The target was a DUF4430 domain-containing protein from Secundilactobacillus.

Target sequence: MKKIMVTLAVGMGMFGVLGGSTITASAAKVHTGIPKVFRNKTYKAKTFHEEGLASHASIKFGTKAMRYTPAFAIDVYTTYKVKYKYLGKHTYYLVGRIYGNAPEGGIPWRYKIKYYNAHKIYAKDLTFANPRYTNFIFRR

Starting antibody Fv, with heavy (HC) and light (LC) chains each numbered sequentially: VH: QVQLVQSGAEVKKPGASVKVSCKASGYTFTDSAMHWVRQAPGQGLEWMGYIINSNGTAKYNEKFKGKATMTSDTSASTAYMELSSLRSDDTAVYYCARYGPPNYGNLGYWGQGTTVTVSS VL: DIVMTQSPSTLSASVGDRVTITCKASQSIDKYLAWYQQKPGKAPKLLISDATKLQSGVPSRFSGSGSGTEFTLTISSLQPDDFATYFCQQSRGLRLTFGQGTKLEIK

The two are predicted to dock like this:
């Protein structure tokens, strides 16, 4: 009963890892799929220059999956079976799984996204090791 | 599972060229860049560059610009590295590698290596 | 380019020893350092990512520490399978560079 590091994220287990010390007293509702405010939209970050190259990050949202392209496209992943929690203050925590470039069964992939309006979001990839290629204001 | 299988050993004369292949399987080829690393006999590892397989954009270590050309064939899930105007000091083992498990900066998956020997 | 310098170049040790290999960067690379093991005739094997993160299947006797410009690979109790060459590698930006290697030999 004491070992409650694993969260309420049923079947996924994904939400517990982000929390680190997630408490069960706060049972934020888990929703299936991409939040409606992002659904079926594509956002792009501003051009980022490094070492004589120019690139931009982008996010393409589907209904239950999302494709997050870091700047310079070194590693691009589609996150499947997305579920989310609304954290308040227009902020969403999304969790899904990537496959193909991962051990059998896939691995969890996590995002934190703040919605400003239909044309502007701030998105963090919480799993990608180097946030300087992923964490931007994205616009559409 | 992710596998990178390279073409076989090559023996070349100075002035020739060689094209090493790296066939990938077990993942979506265009979702990860292919890196190339060389190791001369008895020496350390030396990063040569990478190619972004989705669009063919390559980034080279300046040391190998003009010497190495990286390409890929997405329909065959195969990356290539061609060395031109070979010299004896191009003798080395050449590896293809990619990041993994899917994470930045860490070459988790390697080909078996291709030995290129340049001798007169 | 960011230069990675390993020390020592060669290390002689016995089974059961605690060994430490160091890697210095010419400028800060934050945590973006990997450690590899390579045996003769084989491709390198990733041991540690992000300075401290042990890869799946790597024995717990391996550990990494450090950030910024100085990093350490430690083997707490050397086993016969651990005699190999070890490389550090930085990935702060788009270009990768390796240290020159440390050959760990049986005493």
């Amino acid at each position: 009963m004491k070992k409650i590091m694993v969260t309420l994220a049923v079947g996924m287990g994904m939400f517990g890892v982000l929390g680190g010390s997630t408490i069960t007293a706060s049972a934020a509702k888990v929703h299936t799929g991409i939040p409606k405010v992002f659904r079926n939209k594509t956002y792009k970050a501003k051009t980022f220059h490094e070492e004589g190259l120019a690139s931009h990050a982008s996010i393409k949202f589907g209904t239950k999956a999302m494709r997050y392209t870091p700047a310079f496209a070194i590693d691009v992943y589609t996150t499947y079976k997305v579920k989310y929690k609304y954290l308040g203050k227009h902020t969403y925590y999304l969790v899904g799984r990537i496959y193909g470039n991962a051990p059998e069964g896939g691995i969890p992939w996590r995002y934190k996204i703040k919605y400003y309006n239909a044309h502007k979001i701030y998105a963090k990839d919480l799993t990608f090791a180097n946030p300087r290629y992923t964490n931007f204001i994205f616009r559409r | 599972q992710v596998q990178l299988v390279q073409s076989g050993a090559e023996v070349k004369k100075p002035g020739a060229s060689v094209k090493v292949s790296c066939k990938a399987s077990g993942y979506t080829f265009t979702d990860s860049a292919m890196h190339w690393v060389r190791q001369a006999p008895g020496q350390g590892l030396e990063w040569m560059g990478y190619i972004i397989n989705s669009n063919g954009t390559a980034k080279y270590n300046e040391k190998f610009k003009g010497k190495a050309t990286m390409t890929s064939d997405t329909s065959a899930s195969t990356a290539y590295m061609e060395l031109s105007s070979l010299r004896s000091d191009d003798t080395a083992v050449y590896y293809c590698a990619r990041y993994g498990p899917p994470n930045y900066g860490n070459l988790g998956y390697w080909g078996q290596g291709t030995t290129v020997t340049v001798s007169s | 380019d960011i230069v990675m310098t390993q020390s020592p170049s060669t290390l002689s040790a016995s089974v059961g020893d605690r060994v430490t290999i160091t890697c210095k960067a010419s400028q800060s690379i934050d945590k973006y350092l990997a450690w590899y093991q390579q045996k003769p005739g084989k491709a390198p094997k990733l041991l540690i990512s992000d300075a401290t993160k042990l890869q799946s299947g790597v024995p717990s006797r391996f550990s990494g520490s450090g950030s910024g410009t100085e990093f350490t690979l430690t083997i707490s109790s050397l086993q016969p399978d651990d005699f190999a060459t070890y490389f550090c590698q930085q990935s702060r930006g788009l270009r990768l560079t390796f240290g020159q290697g440390t050959k760990l030999e049986i005493k």

All structures and effects on binding here are computed predictions, presumably reasonable but never measured.

## Candidate 1

HC Ile52 to Leu was paired with HC Tyr104 to Leu. The isoleucine had rested on target Ala73, the tyrosine on target Phe128, Asn130 and Tyr133. With both substitutions, predicted binding was about unchanged, and the starting design remained the incumbent. Leu52 lay against target Phe72, while Leu104 kept only Phe128. A new salt bridge between HC Arg98 and target Asp75 may have offset the losses.

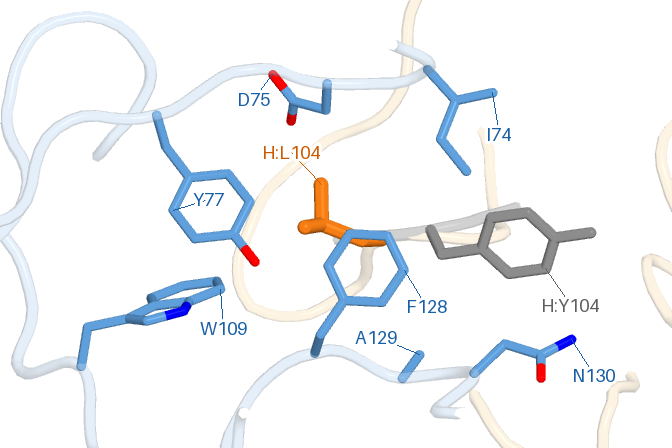
HC Tyr104 to Leu near target Phe128 and Asn130, with the old side chain gray, the new one orange and target residues blue. In every panel, a dashed line is a polar contact in that particular model; the text counts only contacts that most of the models share.

## Candidate 2

LC Leu94 to Tyr replaced a side chain nestled against target Phe72 and Tyr133. Versus the incumbent, this was predicted to be a far weaker binder. The ring reached target Leu53 and Ile74, but HC Lys59 lost its hydrogen bond to the target Glu51 backbone, and HC Asp31 its packing against target Val76. The added bulk may have shifted the whole Fv.

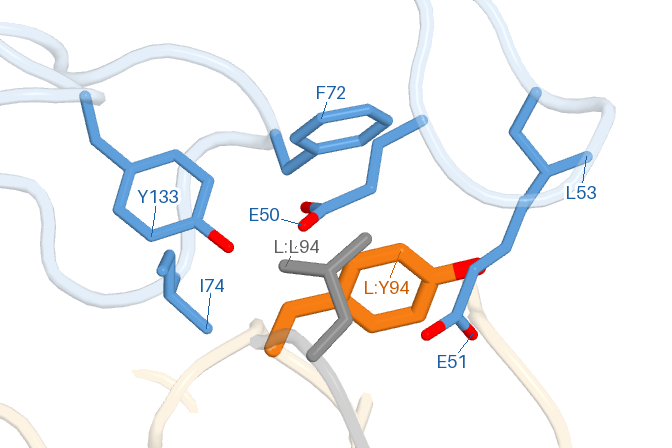
LC Leu94 to Tyr among target Leu53, Phe72, Ile74 and Tyr133.

## Candidate 3

HC Ile52 to Tyr and HC Tyr104 to Val revisited the contacts with target Ala73 and with Phe128, Asn130 and Tyr133. Carrying both, the binder was expected to attach less firmly. Tyr52 stayed on Ala73, while Val104 met target Ile74 and Phe128. Losing the ring's reach to Asn130 and Tyr133 may have contributed, though candidate 1 had tolerated that loss.

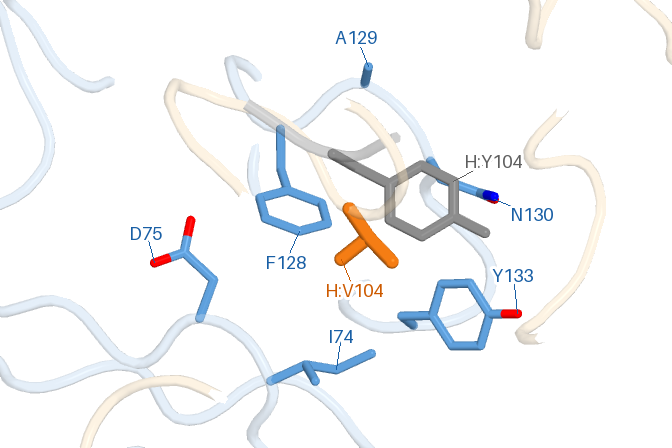
HC Tyr104 to Val near target Ile74, Phe128, Asn130 and Tyr133.

## Candidate 4

HC Asp31 to Ser altered a residue that formed a salt bridge with target Arg67 and leaned on target Val76. In the model, this compromised binding. Serine kept only the backbone hydrogen bond to Val76, suggesting that aspartate's charge and packing had been useful.

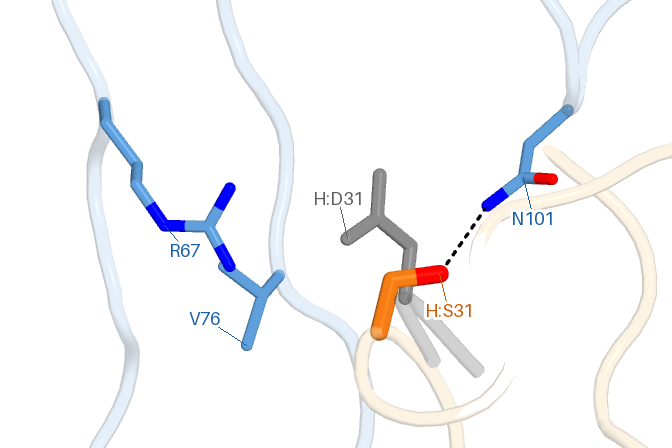
HC Asp31 to Ser beside target Arg67 and Val76.

## Candidate 5

LC Leu94 to Phe again changed the contact with target Phe72 and Tyr133. Against the incumbent, the variant was computed to be much weaker. Despite new packing on target Glu51, Leu53 and Ile74, HC Lys59 and HC Asp31 suffered the same losses as in candidate 2. That implicated ring size rather than tyrosine's hydroxyl.

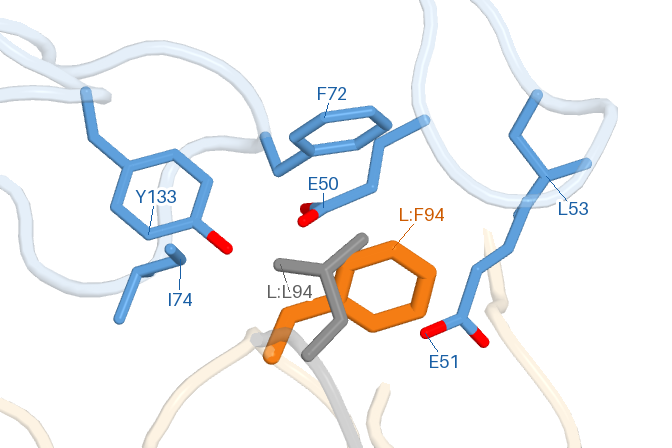
LC Leu94 to Phe among target Glu51, Leu53, Phe72 and Ile74.

## Candidate 6

HC Gly26 to Asn accompanied HC Pro102 to Phe. The glycine had grazed target Gly100, the proline target Ile107 and Trp109. With this pair, the binder was predicted to hold less firmly. Asn26 stayed peripheral and Phe102 settled on Ile107, so the contacts did not explain the decline.

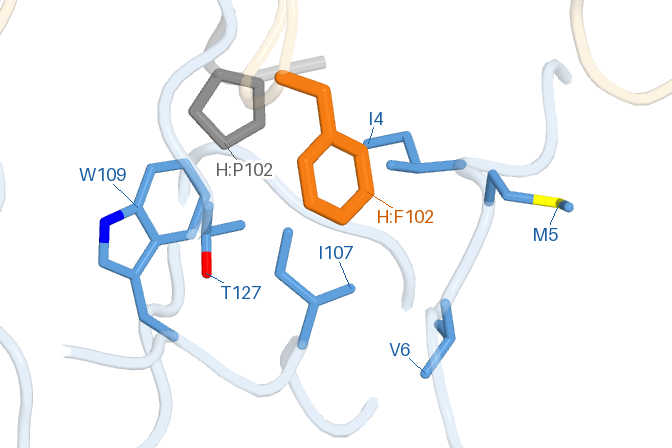
HC Pro102 to Phe near target Ile107 and Trp109, with the old binder laid onto the new pose.

## Candidate 7

HC Pro102 to Leu, at the edge of target Ile107 and Trp109, joined HC Tyr104 to Ile, on target Phe128, Asn130 and Tyr133. Together they impaired predicted binding. Leu102 packed against both its neighbors, but Ile104 traded Asn130 for target Ile74, and LC Arg92 lost its backbone hydrogen bond to Asn130. Releasing Asn130 or losing proline's rigidity could have been responsible.

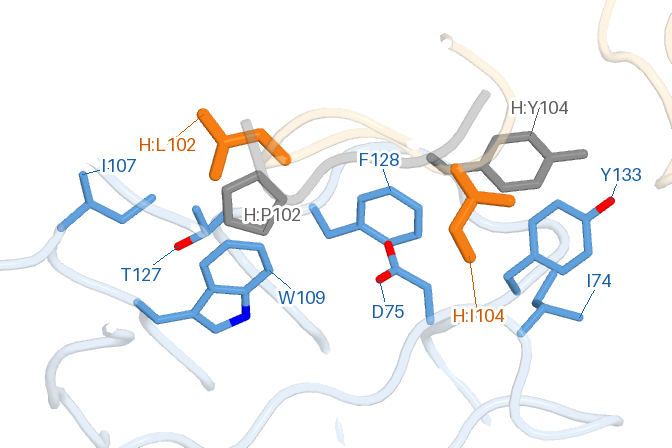
HC Tyr104 to Ile and HC Pro102 to Leu near target Ile74, Ile107, Trp109 and Phe128.

## Candidate 8

HC Tyr99 to His came with LC Ser91 to Thr. The tyrosine had covered target Ile74 and Asp75, and the serine had brushed target Asn130. Versus the incumbent, this was modelled as the weaker binder. Both new residues kept those contacts, leaving no evident cause.

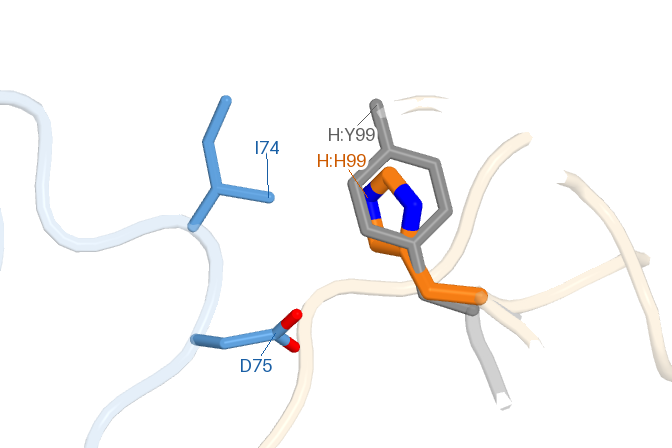
HC Tyr99 to His beside target Ile74 and Asp75.

## Candidate 9

HC Arg98 to Thr was combined with LC Ser91 to Ala. The arginine had packed against and hydrogen-bonded to target Asn101, while the serine skimmed target Asn130. Carrying both, the binder was expected to attach more firmly, and it became the incumbent. Thr98 had no steady target contact and Ala91 remained marginal. However, HC Tyr99 gained a backbone hydrogen bond to Asn101, and HC Pro101 met target Ala102 and Ile107. Removing the long arginine may have let the loop settle closer, though neither substitution was tested alone.

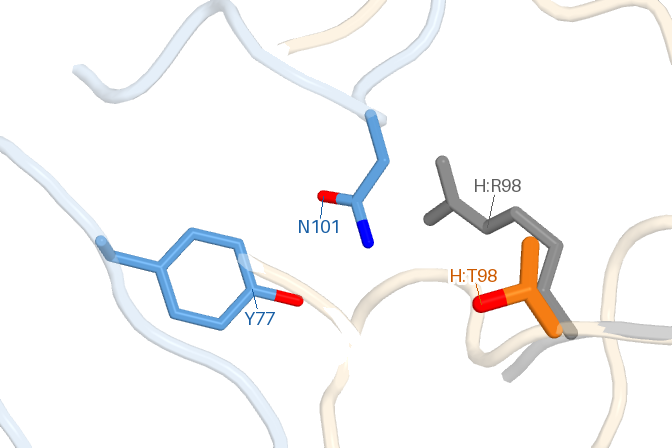
HC Arg98 to Thr near target Tyr77 and Asn101.

## Candidate 10

HC Ile52 to Pro changed a residue now only lightly touching target Phe72 and Ala73. Predicted binding suffered relative to the new incumbent. Proline rested on Ala73, but the backbone hydrogen bond between HC Ala33 and target Ile74 disappeared, perhaps because the constrained ring disturbed the adjacent loop.

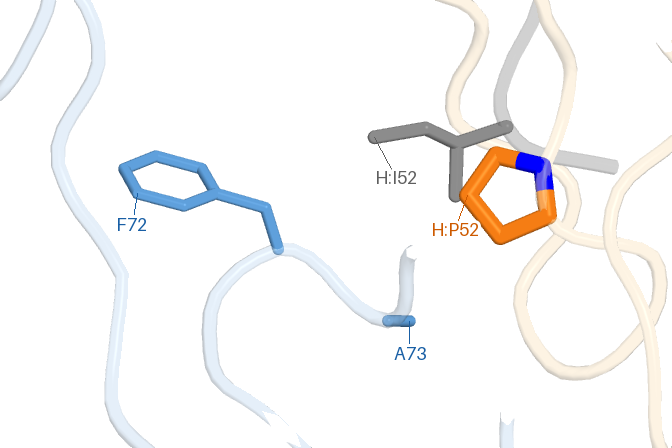
HC Ile52 to Pro beside target Phe72 and Ala73.

## Candidate 11

HC Gly26 to Tyr enlarged a residue on the fringe of target Gly100. The variant was predicted to bind about as well as the incumbent, which was retained. Tyrosine made only the same glancing contact, probably lying too far out to matter.

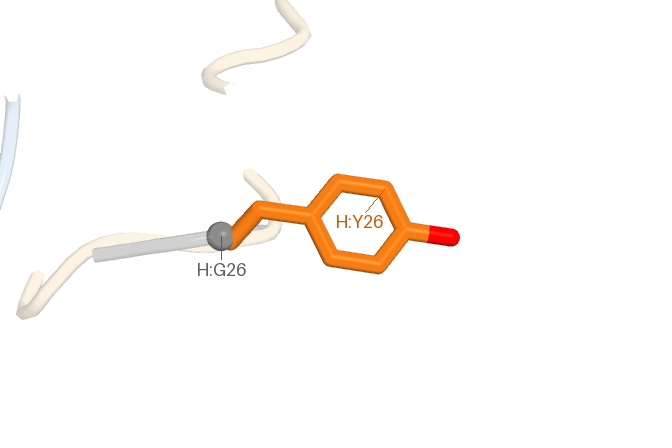
HC Gly26 to Tyr, with no target residue close enough to be drawn.

## Candidate 12

HC Tyr99 to Lys replaced the residue lying on target Ile74 and Asp75, with its backbone hydrogen bond to target Asn101. Bearing lysine, the binder was expected to attach far less firmly. A salt bridge formed with Asp75, but the Ile74 and Asn101 contacts vanished, and HC Pro101 left target Asn101 and Ala102. Charge pairing apparently could not replace the ring's support of the loop.

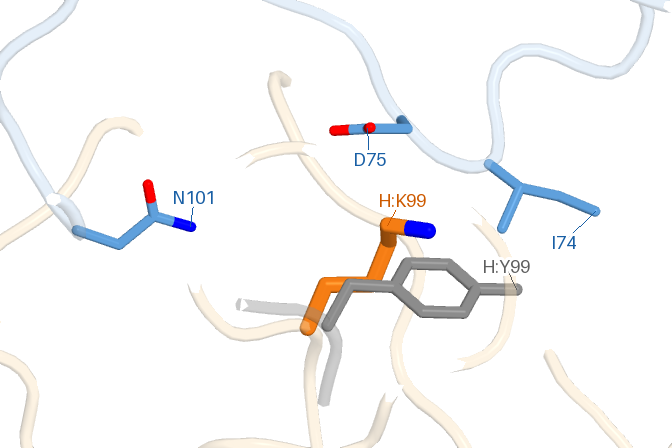
HC Tyr99 to Lys near target Ile74, Asp75 and Asn101.

## Candidate 13

HC Ser54 to Leu was paired with HC Asn103 to Phe. The serine had grazed target Ala73; the asparagine had hydrogen-bonded to target Asp75 and touched target Trp109 and Phe128. With both made, modelled binding was compromised. Leu54 stayed marginal, while Phe103 spread onto target Ile98, Asn101, Ala102 and Ile107. Covering charged Asp75 without a hydrogen bond may have outweighed that packing.

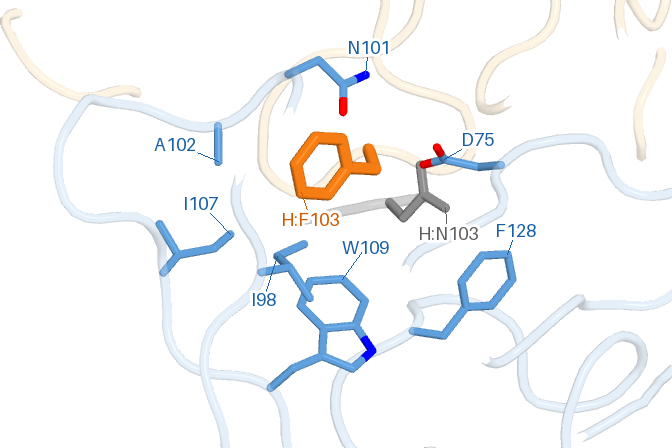
HC Asn103 to Phe among target Asp75, Ile98, Ile107 and Trp109.

## Candidate 14

HC Tyr50 to Met replaced a ring that scarcely reached target Leu53. Versus the incumbent, this was predicted to be the stronger binder, and it was kept. Methionine only brushed target Ile74, so direct contacts did not explain the gain. Its flexibility may have eased the fit nearby.

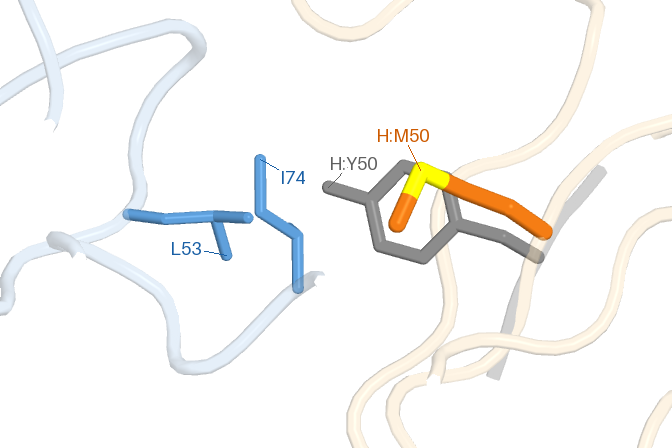
HC Tyr50 to Met near target Leu53 and Ile74.

## Final design

The best design carried HC Tyr50 to Met, HC Arg98 to Thr and LC Ser91 to Ala. It was predicted to bind far better than the start, with a confidently modelled interface.

Final sequence: VH: QVQLVQSGAEVKKPGASVKVSCKASGYTFTDSAMHWVRQAPGQGLEWMGMIINSNGTAKYNEKFKGKATMTSDTSASTAYMELSSLRSDDTAVYYCATYGPPNYGNLGYWGQGTTVTVSS VL: DIVMTQSPSTLSASVGDRVTITCKASQSIDKYLAWYQQKPGKAPKLLISDATKLQSGVPSRFSGSGSGTEFTLTISSLQPDDFATYFCQQARGLRLTFGQGTKLEIK

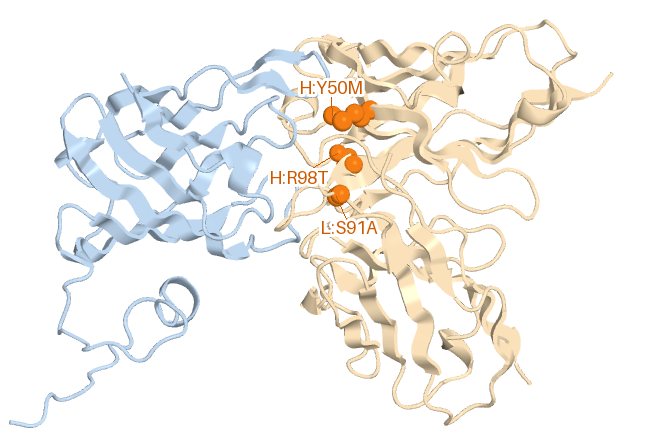
The final complex, with the target pale blue, the binder pale orange and substituted side chains as orange spheres.

## What the predictions favored

The modelled interface centered on target Phe72 to Val76, held through backbone hydrogen bonds from HC Asp31 and Ala33. Alongside, HC Pro101 and Pro102 covered target Ile107 and Trp109, and HC Tyr104 spanned target Phe128, Asn130 and Tyr133, although leucine there was tolerated in one pairing.

The predictions favored an acidic residue at HC 31 facing target Arg67, tyrosine at HC 99 over target Ile74, leucine at LC 94 against target Phe72, and methionine over tyrosine at HC 50. Less certainly, paired substitutions pointed to small residues at HC 98 and LC 91, proline at HC 102 and a polar side chain at HC 103. The predictions disfavored aromatic rings at LC 94, lysine at HC 99 and proline at HC 52, each of which gained a local contact while costing established ones elsewhere.